User: How can a small helical protein grip a site made largely of loops, where greasy and aromatic side chains mingle with charged ones and exposed backbone? The target is the Rieske domain-containing protein from Thioflexithrix psekupsensis, and the binder has 75 residues.

Target: MTQLDTDWLPLAELYQIPEQGCLFILVNDDLLLVGREGENVHCFEAKCPHLGYSLELGQVNGDSITCPFHKYRFSLKDGHCRNAICDNLTRYEVKIENQHAFVKFNR

Starting binder: PSREELRRRGAEYIEREFRANLARLGDDERLRRAMAEMYADGYEEEVEENGLEYDPEAHRAFVEEAKREGLLPNN

Expert: It has to cover nonpolar surface without stranding polar groups. Here the binder's second helix runs along the target's Leu57, Pro68, Phe69 and His70, while its first reaches Gln59 and Lys71. Every structure and effect described comes from a computed assessment of the interface, not from measurement. Each candidate is built on, and compared with, the incumbent, the best design so far.

User: What happens with L31R and A34G?

Expert: Predicted affinity falls sharply. The binder's Leu31 and Ala34 both rest on the target's Leu57, with Leu31 also meeting Glu56, and the candidate has no reliable placement. Arginine brings charge to a greasy contact, while glycine removes a methyl group and can loosen a helix, so either could be responsible.

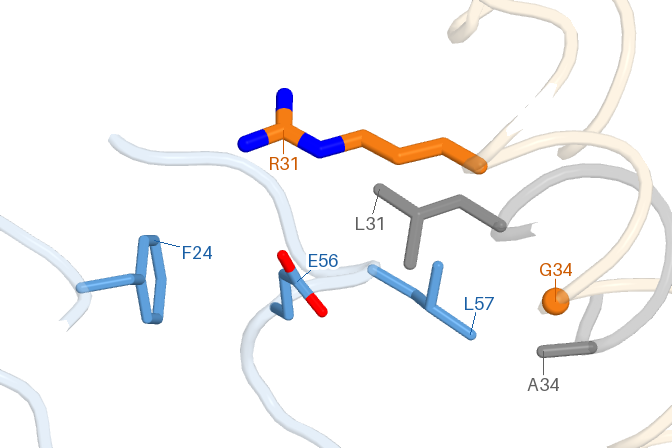
L31R and A34G near the target's Glu56 and Leu57, with old side chains gray, new ones orange and target residues blue. In every panel, a dashed line is a polar contact in that particular model; a bond that most other predictions lack is treated as absent in the text.

User: And E46Y with E49N?

Expert: Predicted affinity is essentially unchanged, so the incumbent stays. Tyr46 still lies against the target's Phe69 but lacks the glutamate's hydrogen bond to the His70 backbone. Asn49 keeps a hydrogen bond to His70 while losing the packing. The binder's Glu45 replaces its Tyr39 as a Phe69 contact, so gains and losses may cancel.

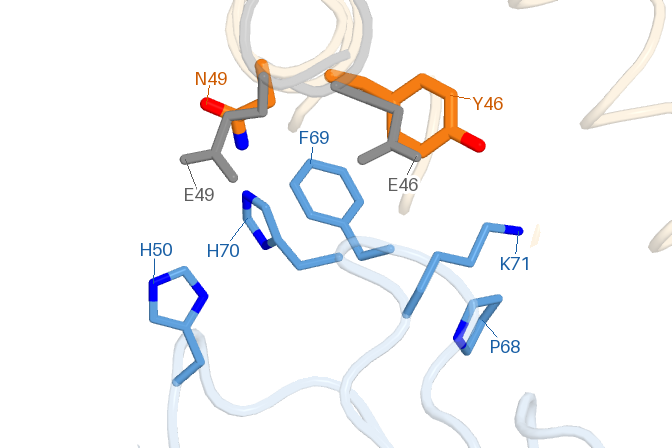
E46Y and E49N beside the target's Phe69 and His70.

User: What does Y39N do?

Expert: It underperforms in silico. The binder's Tyr39 leans on the target's Phe69, whereas asparagine makes no lasting contact. The shorter, polar side chain probably leaves that ring less covered.

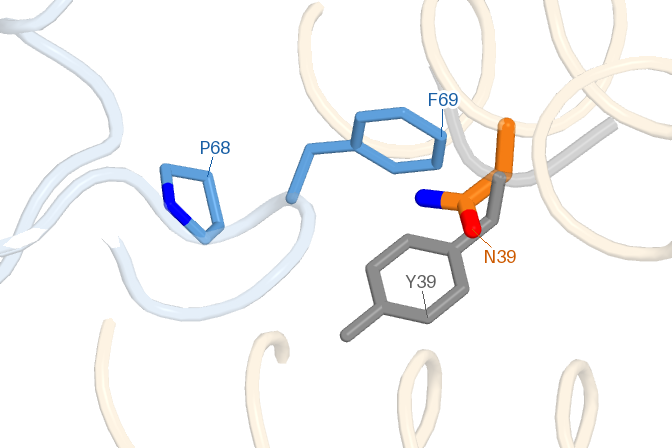
Y39N near the target's Pro68 and Phe69.

User: How does M35K fare?

Expert: It underperforms badly in silico. The binder's Met35 spans the target's Leu57 and Pro68, and with lysine the model cannot settle on a complex. Lysine is similarly long and flexible, but burying its charge between nonpolar residues is likely costly.

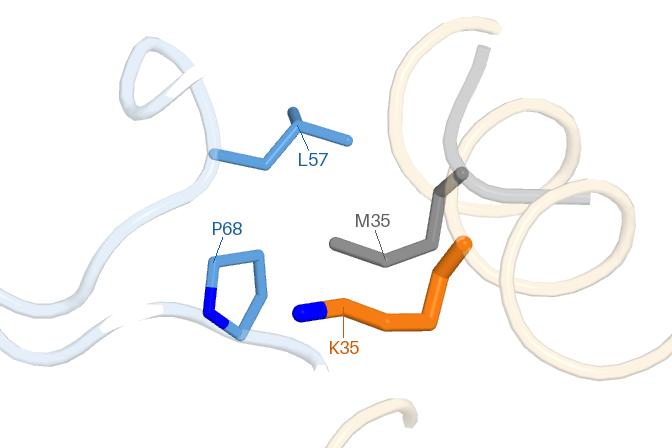
M35K with the target's Leu57 and Pro68.

User: What about L25N and E46W?

Expert: There is a steep fall in predicted affinity, and no dependable docking. In the incumbent, Leu25 only grazes the target's Glu56 and Leu57, while Glu46 meets Phe69 and His70. Asparagine might weaken packing between the binder's helices, or tryptophan might be too bulky; the pair cannot be separated.

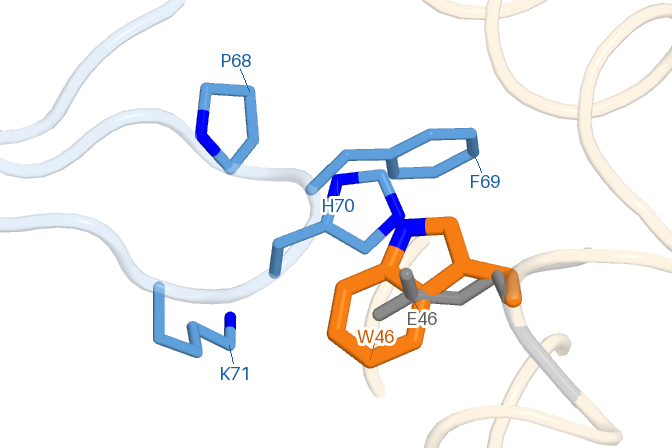
E46W, overlaid on the incumbent's pose, near the target's Phe69 and His70.

User: And E49F?

Expert: This candidate outperforms in silico and becomes the incumbent. The binder's Glu49 both packs against and hydrogen-bonds to the target's His70; phenylalanine keeps only the packing. An aromatic face plausibly suits the histidine ring better, and an exposed hydrogen bond may be worth little when water competes for it.

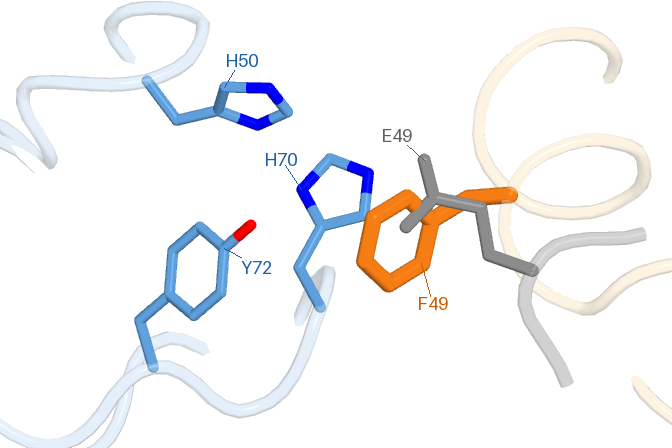
E49F beside the target's His50, His70 and Tyr72.

User: What comes of E17D with E46L?

Expert: Predicted affinity rises, and both swaps are carried forward. Asp17 preserves the salt bridge to the target's Lys71. Leu46 gives up the His70 backbone hydrogen bond but stays against Phe69, which gains the binder's Glu45 as a contact and loses Tyr39. Leucine may be a better neighbor for that ring than a carboxylate, though the shorter acid at 17 could also contribute.

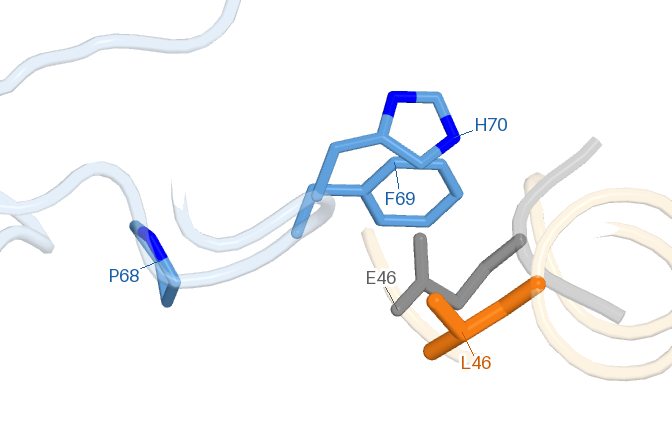
E46L near the target's Pro68, Phe69 and His70.

User: What is the effect of L31I?

Expert: Predicted affinity drops a long way. The binder's Leu31 fits against the target's Glu56 and Leu57, but isoleucine yields no trustworthy complex. The two are equally large and similarly greasy, which points to shape: isoleucine branches nearer the backbone and is less comfortable in a helix.

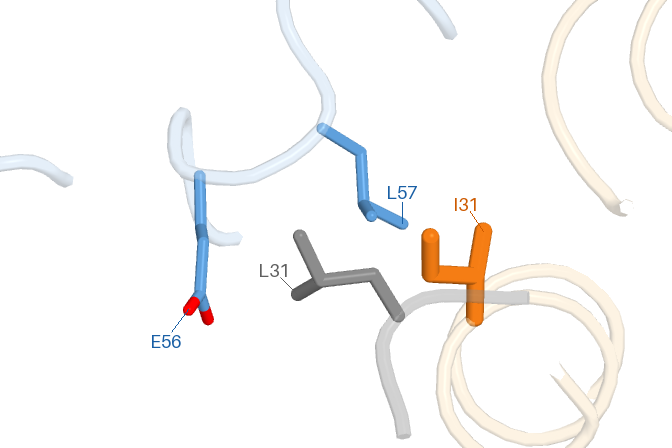
L31I next to the target's Glu56 and Leu57.

User: How about R24H and M38L?

Expert: The pair underperforms by a wide margin in silico. The binder's Arg24 hydrogen-bonds to the target's backbone at Leu57 and Gly58; histidine keeps only the Leu57 bond, while touching Gly58 and Gln59. Leu38 retains the target's Tyr53 and Phe69 but loses methionine's contact with Pro68. The binder's Asn21, Leu25 and Tyr39 gain contacts as Glu45 loses one, evidently without compensating. Lost reach at either swapped position could be the cause.

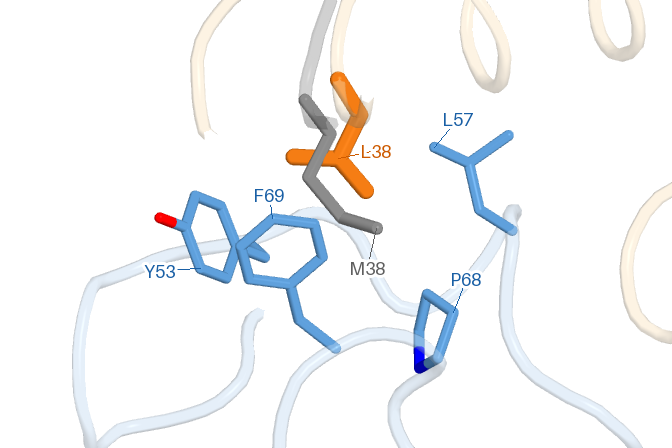
M38L among the target's Tyr53, Leu57, Pro68 and Phe69.

User: And R30N with M38D?

Expert: Predicted affinity falls heavily, and the binder's placement becomes uncertain. Asparagine cannot reproduce Arg30's salt bridge to the target's Glu56, and aspartate puts a charge where Met38 nestles among the target's Tyr53, Pro68 and Phe69. Both look unfavorable, but their shares are unknown.

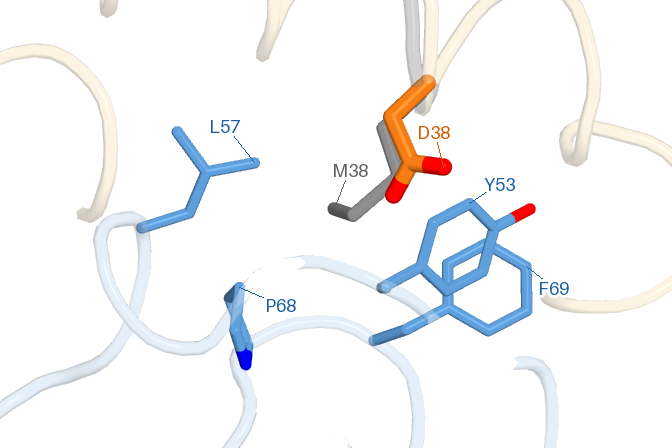
M38D, overlaid on the incumbent's pose, near the target's Tyr53, Pro68 and Phe69.

User: What do D17G and R24S give?

Expert: A large fall in predicted affinity, with no convincing complex. Glycine removes the acid paired with the target's Lys71, and serine is probably too short for Arg24's bonds to the Leu57 and Gly58 backbone. The binder's first helix thus appears to lose both polar attachments at once.

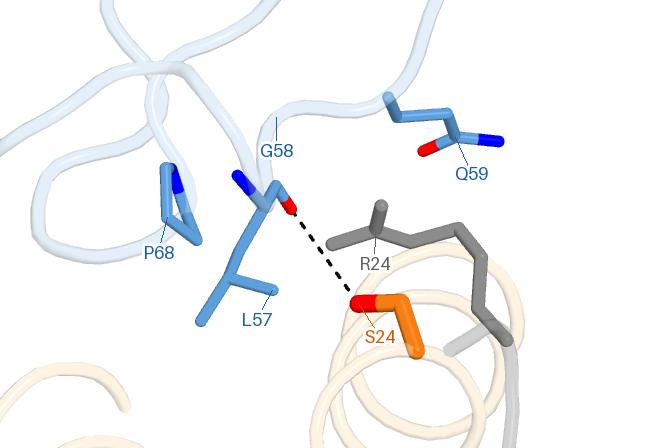
R24S near the target's Leu57, Gly58 and Gln59.

User: What about E45D and L46M?

Expert: Together they outperform in silico, making a new incumbent. Asp45 keeps the Phe69 contact and the hydrogen bond to the target's His70, though it no longer packs against that histidine. Met46 touches Phe69 just as leucine does. Methionine's flexibility might improve the fit, but the contacts do not explain the gain.

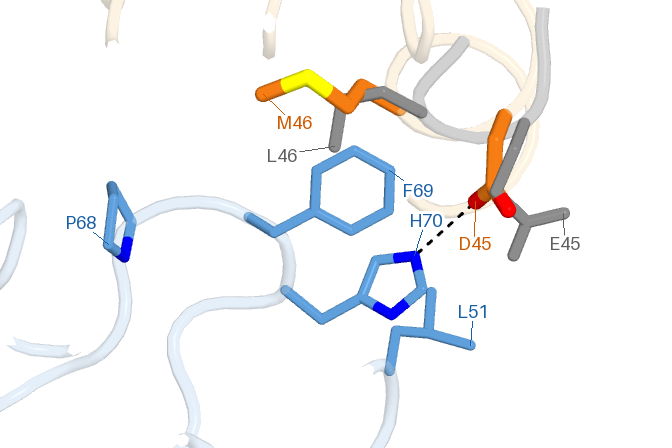
E45D and L46M beside the target's Phe69 and His70.

User: How does L31I do on this incumbent?

Expert: It again underperforms severely in silico. Leucine's contacts with the target's Glu56 and Leu57 give way to an unresolved placement, so the changes farther along the helix do not appear to relax the shape requirement.

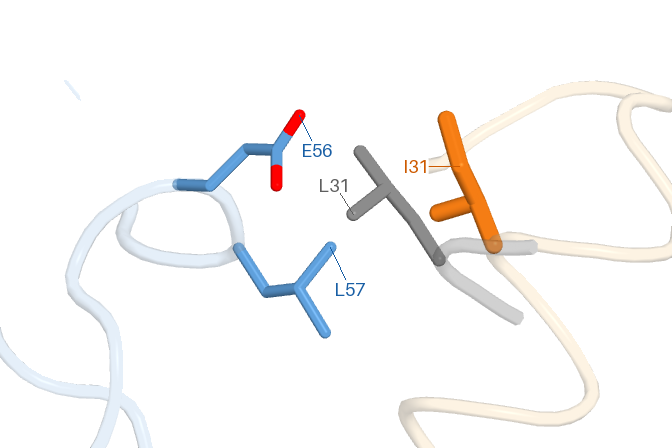
L31I by the target's Glu56 and Leu57.

User: And R24Q with L31E?

Expert: Predicted affinity plunges, leaving no credible docking. Glutamine is shorter than Arg24 and lacks its charge for engaging the target's backbone carbonyls. Glutamate at 31 would sit by the target's greasy Leu57 and like-charged Glu56. Either swap could suffice.

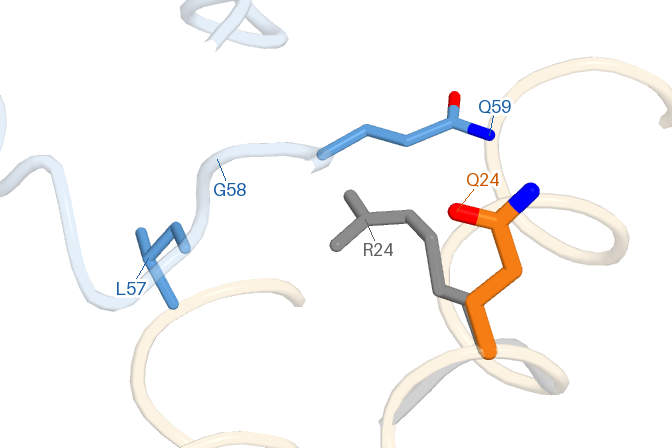
R24Q, overlaid on the incumbent's pose, near the target's Leu57, Gly58 and Gln59.

User: What happens with G42W?

Expert: Predicted affinity falls. The binder's Gly42 hardly meets the target's Phe69, while tryptophan contacts Leu51, Tyr53 and Phe69 and hydrogen-bonds to Tyr53. The binder's Leu25 gains the target's Leu57, but Asp45 loses Phe69. The large ring may nudge the helix out of its preferred position, so more contact need not mean a better fit.

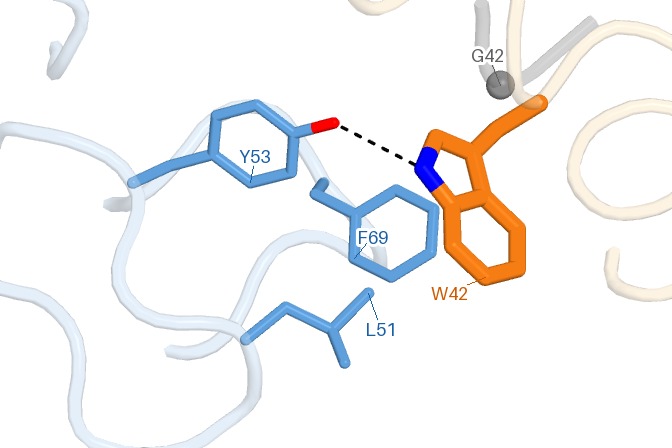
G42W with the target's Leu51, Tyr53 and Phe69.

User: And L25M with M38F?

Expert: This candidate greatly underperforms in silico and finds no reliable position. A rigid phenylalanine may not fit where Met38 bends among the target's Tyr53, Pro68 and Phe69. However, Leu25, marginal to the interface, also changes, and it may support the binder's fold.

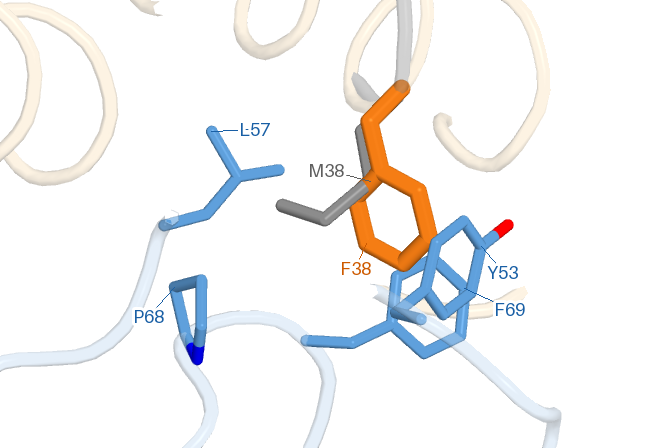
M38F, overlaid on the incumbent's pose, among the target's Tyr53, Pro68 and Phe69.

User: Which design comes out best?

Expert: The one carrying E17D, E45D, E46M and E49F. Its interface is confidently modelled, and its predicted affinity is far above the starting binder's.

Final binder: PSREELRRRGAEYIERDFRANLARLGDDERLRRAMAEMYADGYEDMVEFNGLEYDPEAHRAFVEEAKREGLLPNN

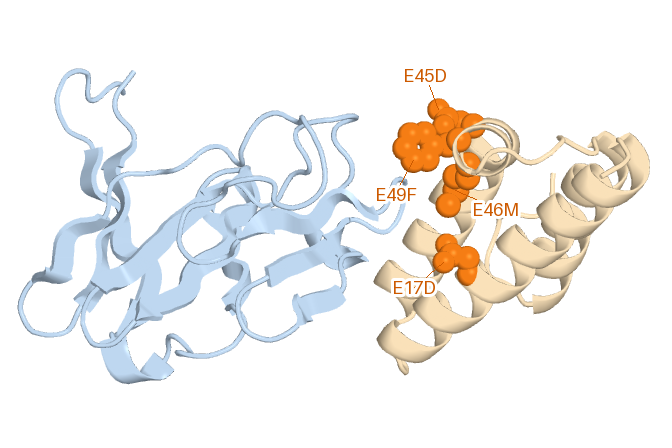
The final complex, with the target pale blue, the binder pale orange and side chains that differ from the start as orange spheres.

User: What does this target want from a binder?

Expert: The predictions favor a closely fitted nonpolar center: the binder's Leu31, Ala34, Met35 and Met38 over the target's Leu57, Pro68, Tyr53 and Phe69. Single swaps support Leu31 and Met35 directly; the case for Ala34 and Met38 rests on paired swaps.

Around that center, again on paired evidence, they favor binder Arg24 reaching the target's Leu57 and Gly58 backbone, Arg30 facing Glu56, and an acid at 17 facing Lys71. The end of the second helix has room for change, with Asp45 bonding to the target's His70, a nonpolar residue such as methionine at 46 against Phe69, and phenylalanine at 49 against His70.

They disfavor charge in the nonpolar center, isoleucine at 31, tryptophan at 42 and, at least in the starting binder, trimming Tyr39 to asparagine.